Scientist: One arginine stands out on this target: it sits in a loop at the edge of the site, and three side chains of the starting binder reach it. The target is a peptidase from Pseudomonadota, possibly one domain of it, and the binder is a 93-residue minibinder.

Target sequence: MSACAGSEPFALQVIGNSMMPEFPDGCIVIIEPDGVIKDGSYVVADTDEEVLLRRARTDGNKWWLEALEPGHPDIPSPGPTSMRGLVIQRAGRRRKDRKYYL
Starting binder: MSKKKKLKLEEIIDLALEDLEEFYNELEDPDSPLFHQTMLMHVRPEYLEYLEKAVGKENADNEFRKIVKKFAKKVGKDELIDTVEEVIKNKVQ

Colleague: That arginine is the target's Arg93. The binder's Asp19 forms a salt bridge with it, Phe23 packs against it, and His42 does both packing and hydrogen bonding there. The rest of the site is mostly greasy strands, from Phe10 to Val14, Gly26 to Ile30 and Val51 to Arg54. Nothing here comes from a binding experiment: the structures and the outcomes are all computed.

Scientist: Start at the binder's last residue, then. Gln93 lies in the closing loop, where its backbone hydrogen-bonds with the target's Ser18, Val51 and Arg54. What does Gln93Asp do?

Colleague: It is predicted to destabilize the complex, by a wide margin, so the starting design stays the best design so far. Asp93 keeps a backbone pairing, now with the target's Leu53, but loses the earlier ones. It also brings a negative charge close to the target's Glu50, and repulsion between the two is a likely cause.

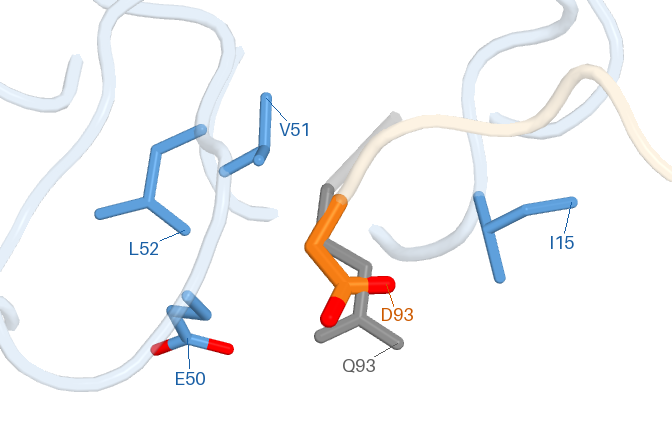
Close-up of Gln93Asp, with the old side chain gray, the new one orange and the target's Ile15, Glu50, Val51 and Leu52 blue. These views use one predicted model apiece and draw its polar contacts as dashes; only those that persist from model to model count as bonds in the text.

Scientist: Next, His42Phe, on the binder's second helix. His42 packs on the target's Ile28, Ala91, Gly92 and Arg93, and its side chain hydrogen-bonds to the backbone of Arg93.

Colleague: Computed binding hardly moves, and the mutation is not carried forward. Phe42 packs on the same four residues but gives up the hydrogen bond. Perhaps the larger greasy ring makes up for the lost polar contact.

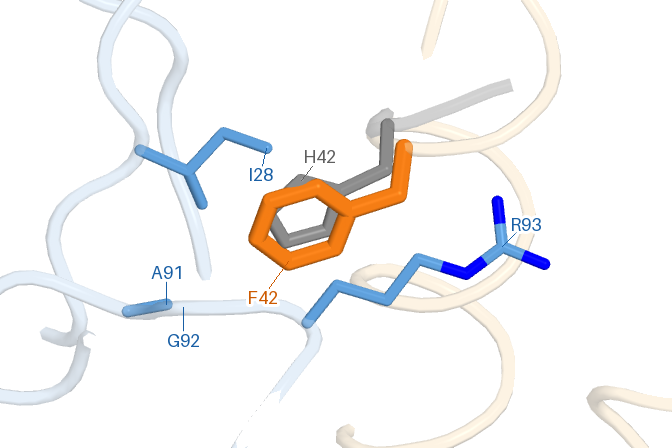
Close-up of His42Phe, with the target's Ile28, Ala91, Gly92 and Arg93.

Scientist: Lys91 is in the closing loop and packs on the target's Ile15. How does Lys91Gln fare?

Colleague: Predicted affinity increases, and Gln91 is carried forward into the best design so far. The contacts don't explain it, since Gln91 packs on Ile15 just as Lys91 does. Losing a charge beside a greasy residue may help, but that is a guess.

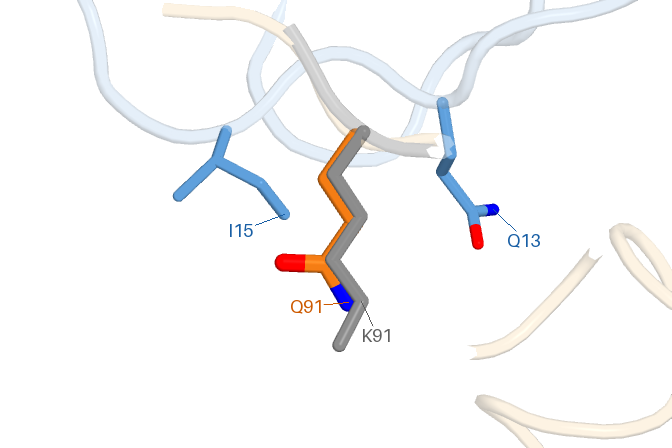
Close-up of Lys91Gln, with the target's Gln13 and Ile15.

Scientist: With Gln91 in place, turn to the first helix, where Phe23 packs on the target's Arg93. What about Phe23Ile?

Colleague: This one is disfavored by the calculation, and Phe23 stays. Ile23 still touches Arg93, so contact alone is not the whole story. Ile has no aromatic ring, and a ring often pairs well with an arginine's charge, which may be what is missed.

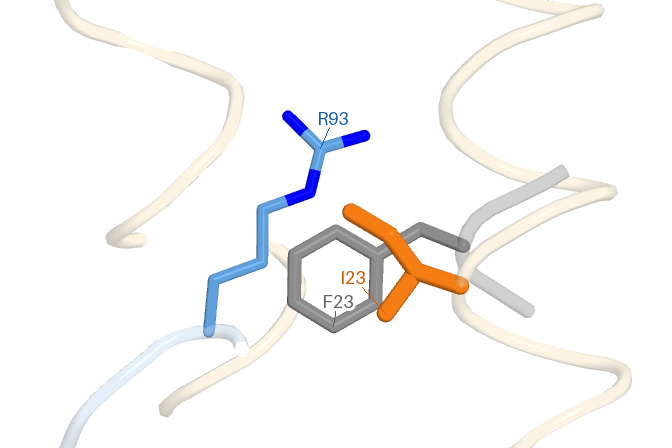
Close-up of Phe23Ile, with the target's Arg93.

Scientist: And Phe23Trp, which keeps a ring against Arg93 but a larger one?

Colleague: Predicted affinity is about level with the best design so far, so Phe23 remains. Trp23 packs on Arg93 too, which fits the idea that an aromatic side chain suits this spot. Meanwhile Asp19 loses its salt bridge with Arg93, and His42 loses its contacts there.

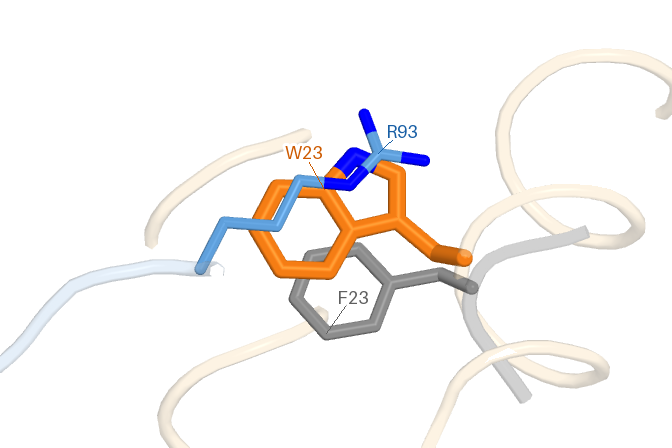
Close-up of Phe23Trp, with the target's Arg93.

Scientist: Now a triple variant, Phe23Leu/Glu28Val/Met41Gly. Phe23 packs on Arg93. Glu28, in the loop after the first helix, forms salt bridges with the target's Arg95 and Arg98. Met41, on the second helix, packs on Ala11, Leu12, Gln13 and Ile28, and its backbone hydrogen-bonds to Gln13.

Colleague: The combination is predicted to diminish binding severely and is dropped. Leu23 still packs on Arg93, Val28 has no steady contact with the target, and Gly41 keeps only a faint touch on Ile28. Gly has no side chain to cover the greasy surface and Val cannot pair with arginines, so either could contribute. This variant can't divide the blame.

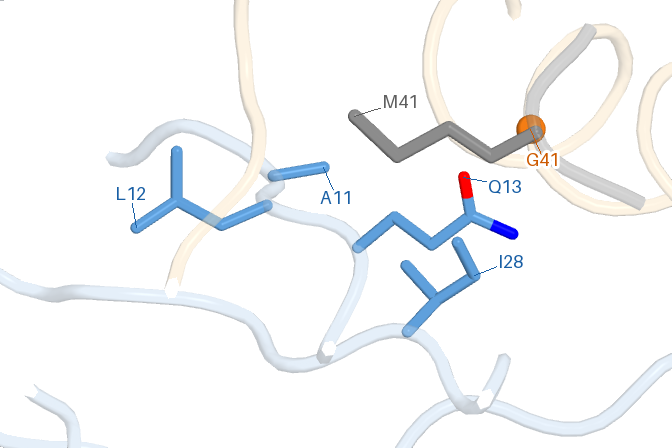
Close-up of Met41Gly, with the target's Ala11, Leu12, Gln13 and Ile28.

Scientist: Another triple: Asp19Lys/Pro45His/Gln93Arg. Asp19, on the first helix, holds its salt bridge with the target's Arg93. Pro45, on the second, makes only slight contact with Gln13. The binder's Gln93 has the backbone bonds we began with.

Colleague: Computed binding stays roughly where it was, and none of the three is kept. Lys19 now sits near the target's Arg93 with the same charge, which should be unfavorable. Against that, His45 packs on Gly26, and the binder's new Arg93 packs on Ile15 while its backbone pairs with Leu53. Gains and losses may cancel, though the contacts can't prove it.

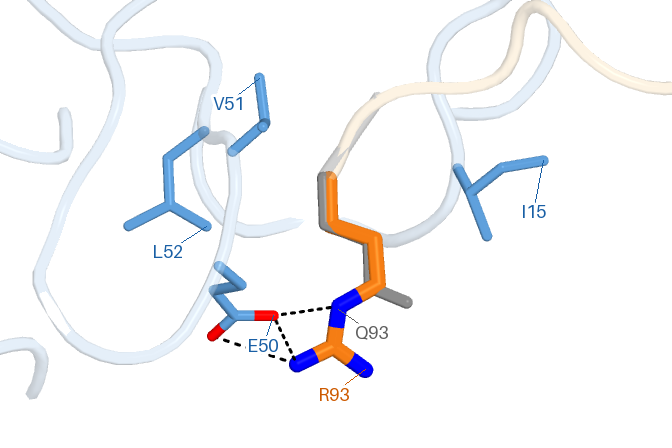
Close-up of Gln93Arg in the binder, with the target's Ile15, Glu50, Val51 and Leu52.

Scientist: What of Leu34Gln/Gln91Trp/Val92Ala? Leu34, on the second helix, packs on the target's Pro9, Phe10 and Ile30. Gln91 packs on Ile15. Val92, in the closing loop, packs on Leu12, Val14, Val44, Val51, Leu52 and Leu53, and its backbone pairs with Gln13 and Ile15.

Colleague: The calculation strongly disfavors it, so all three revert. Gln34 loses Phe10, and Ala92 keeps its backbone pairing but packs only on Val51 and Leu52. Trp91 still packs on Ile15. A polar side chain at 34 and a smaller one at 92 both cover the greasy surface less well, but their shares can't be separated here.

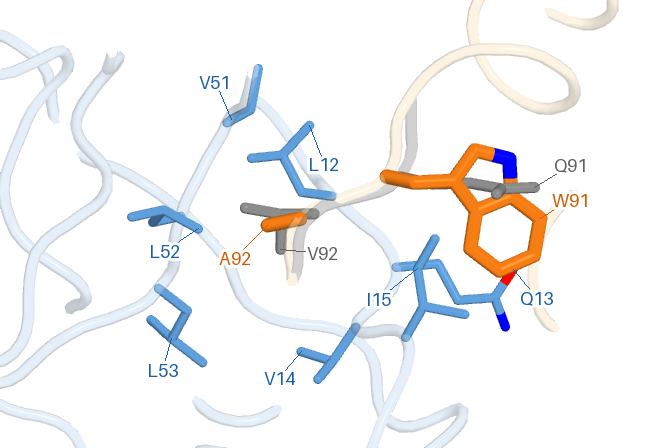
Close-up of Val92Ala and Gln91Trp, with the target's Leu12, Gln13, Val14, Ile15, Val51, Leu52 and Leu53.

Scientist: Leu34Ala tests that position by itself, against the same Pro9, Phe10 and Ile30.

Colleague: Predicted affinity decreases greatly, and Leu34 stays. Ala34 reaches Pro9 and Phe10 but not Ile30, so the lost bulk is the likely reason. Nearby, Glu28 trades its salt bridges with Arg95 and Arg98 for hydrogen bonds to the target's Gln89 and Tyr100.

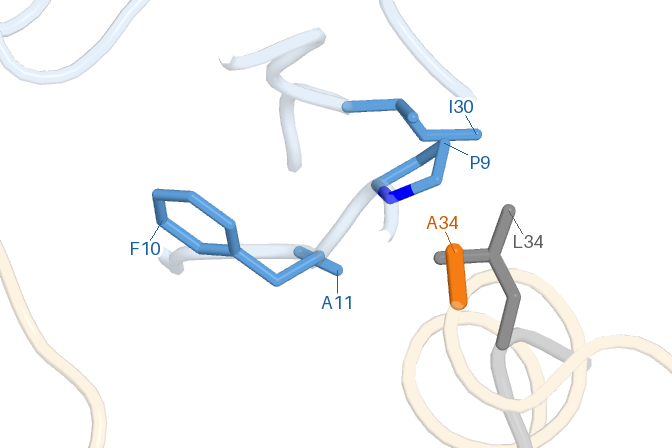
Close-up of Leu34Ala, with the target's Pro9, Phe10, Ala11 and Ile30.

Scientist: Lys53Leu is further along the second helix, where Lys53 has no steady contact with the target.

Colleague: No real change is predicted, and Lys53 is retained. Leu53 doesn't contact the target either, so a flat result is no surprise.

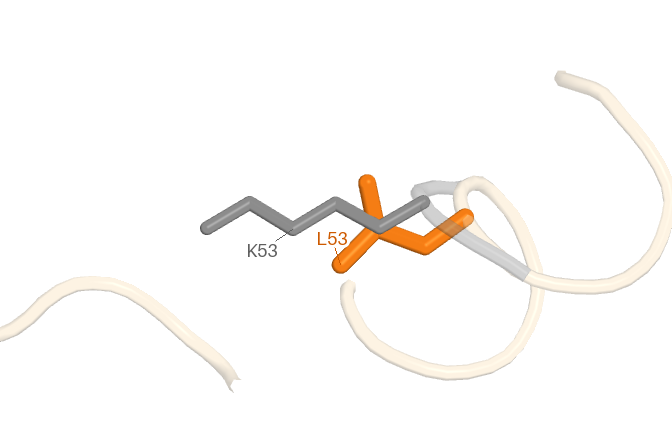
Close-up of Lys53Leu, where no target residue is close enough to be drawn.

Scientist: Gln37, on the second helix, uses its side chain to hydrogen-bond to the backbone of the target's Ala11. What happens with Gln37Tyr?

Colleague: The mutation is predicted to destabilize the complex badly, and Gln37 stays. The model can't place Tyr37 with confidence, so its contacts are unknown. Tyr is much bulkier than Gln and may simply not fit.

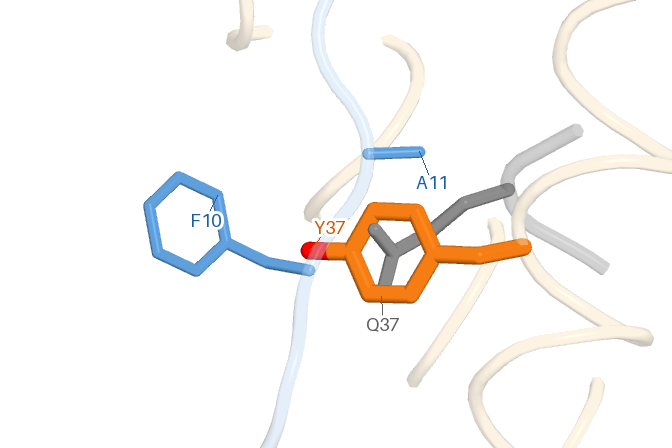
Close-up of Gln37Tyr, with the target's Phe10 and Ala11.

Scientist: Then Leu34Glu/Asn90Ser/Val92Glu. Leu34 and Val92 have the greasy contacts already described. Asn90, in the closing loop, packs on Leu12, hydrogen-bonds through its side chain to the backbone of Ala11, and pairs backbone to backbone with Gln13.

Colleague: Computed binding goes down steeply, and the variant is set aside. The whole pose shifts. Glu34 still packs on Pro9, Phe10 and Ile30, but Ser90 and Glu92 have no steady contact with the target. Putting negative charge against greasy residues is a likely problem, though the three mutations can't be told apart.

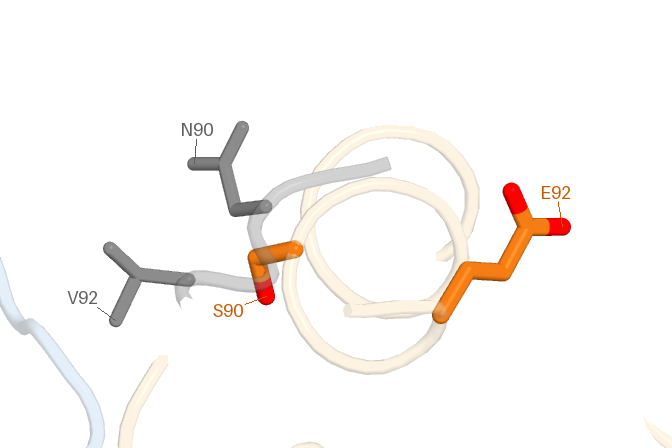
Close-up of Val92Glu and Asn90Ser, with the old binder laid onto the new pose and no target residue close enough to be drawn.

Scientist: A gentler set: Met41Leu/His42Phe/Val92Ile. Met41 packs on Ala11, Leu12, Gln13 and Ile28, His42 on Ile28, Gly92 and Arg93, and Val92 in its greasy pocket.

Colleague: Gentle as it looks, it is predicted to diminish binding by a large amount, and the best design so far is unchanged. Leu41 loses Gln13, and Ile92 loses Val44 but keeps its other packing and its backbone pairing. Phe42 packs much as His42 does, and it makes little difference alone in the starting design. The lost contacts look too small to explain the size of the drop.

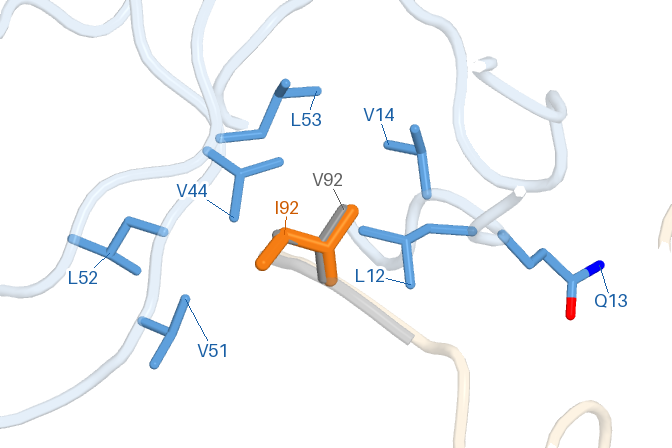
Close-up of Val92Ile, with the target's Leu12, Gln13, Val14, Val44, Val51, Leu52 and Leu53.

Scientist: Next is Phe23His/Gln37Tyr/Asn90Gln, which touches three familiar contacts: Phe23 on Arg93, Gln37 on the backbone of Ala11, and Asn90 on Ala11, Leu12 and Gln13.

Colleague: It is heavily disfavored by the calculation, and none of it is kept. None of the three new side chains is placed with confidence. Gln37Tyr does similar harm by itself, so it may account for much of this. The effects of His23 and Gln90 stay unresolved.

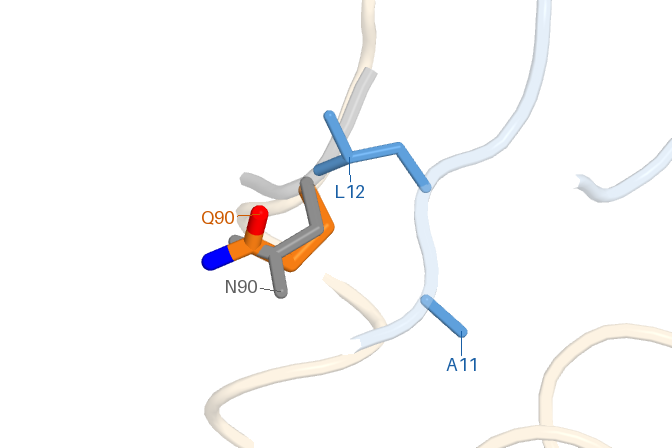
Close-up of Asn90Gln, with the target's Ala11 and Leu12.

Scientist: And Phe23Glu/Pro45Ser/Gln93His? Here Phe23 packs on the target's Arg93, Pro45 only grazes Gln13, and the binder's Gln93 holds Ser18, Val51 and Arg54 through its backbone.

Colleague: Predicted affinity decreases, clearly but not drastically, so the mutations are not adopted. Ser45 gains a hydrogen bond to Gln13, and His93 adds packing on Ile15 while keeping the backbone bonds. Glu23 still packs on Arg93, but Asp19 loses its salt bridge there. The missing aromatic ring at 23 is a plausible cause, not an isolated one.

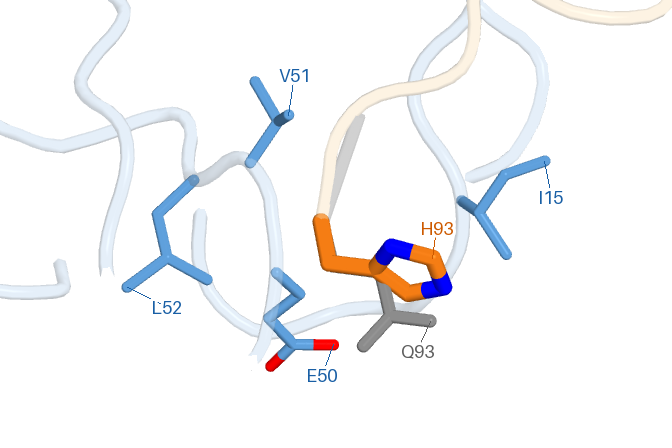
Close-up of Gln93His in the binder, with the target's Ile15, Glu50, Val51 and Leu52.

Scientist: Now Met41His/His42Leu/Pro45Lys, all on the second helix. Met41 packs on Ala11, Leu12, Gln13 and Ile28, with a backbone bond to Gln13. His42 packs on Ile28, Gly92 and Arg93 and hydrogen-bonds to the backbone of Arg93. Pro45 barely reaches Gln13.

Colleague: Together they are predicted to boost binding, and all three are carried forward. His41 packs on Ala11, Leu12 and Ile28, and its side chain hydrogen-bonds to the backbone of Ala11. Leu42 packs on Ile28 and Gly92 but leaves Arg93, where Glu22 now forms a salt bridge. Lys45 packs on Gly26, and Arg44 hydrogen-bonds to Gln13. The added polar contacts may explain the gain, but no single mutation can be credited.

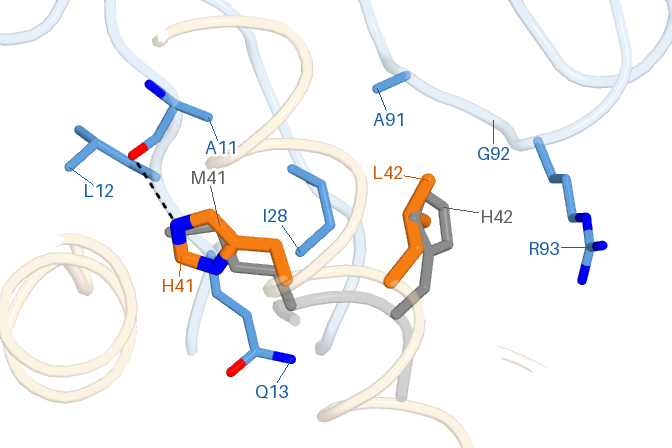
Close-up of Met41His and His42Leu, with the target's Ala11, Leu12, Gln13, Ile28, Ala91, Gly92 and Arg93.

Scientist: So where does the best design end up?

Colleague: This last variant is the overall best. It differs from the start by Lys91Gln, Met41His, His42Leu and Pro45Lys, and its predicted affinity is far higher than the starting design's.

Final binder: MSKKKKLKLEEIIDLALEDLEEFYNELEDPDSPLFHQTMLHLVRKEYLEYLEKAVGKENADNEFRKIVKKFAKKVGKDELIDTVEEVIKNQVQ

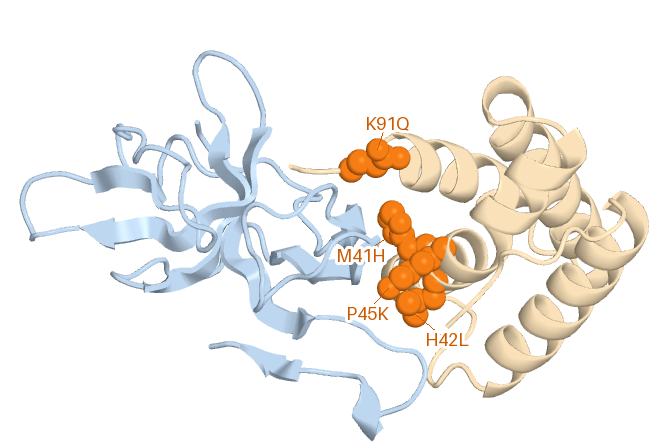
The whole final complex, with the target pale blue, the binder pale orange and the side chains that differ from the start shown as orange spheres.

Scientist: What does this target want from a binder, then?

Colleague: The predictions favor a greasy core with polar contacts around it. At 34, keep Leu against Pro9, Phe10 and Ile30: Ala alone is costly, and Gln and Glu both appear in variants that fare badly. At 92, Val fills the pocket around Leu12 and Val51. Ala, Glu and Ile there all come in poor combinations, so Val is the safe choice, though none of them is tested alone.

At 37, keep Gln for the backbone of Ala11 and avoid Tyr. At 23, an aromatic side chain suits the target's Arg93: Phe and Trp come out level, while Ile is worse. Acidic residues such as Glu22 also suit that arginine, though Asp19Lys is tolerated in company.

At 91, Gln is preferred to Lys. At 93, the backbone does most of the work, and Asp should be avoided near Glu50. His41, Leu42 and Lys45 are favored as a set, so testing each alone would be the most informative next step. Whether any of these designs truly binds is still unknown.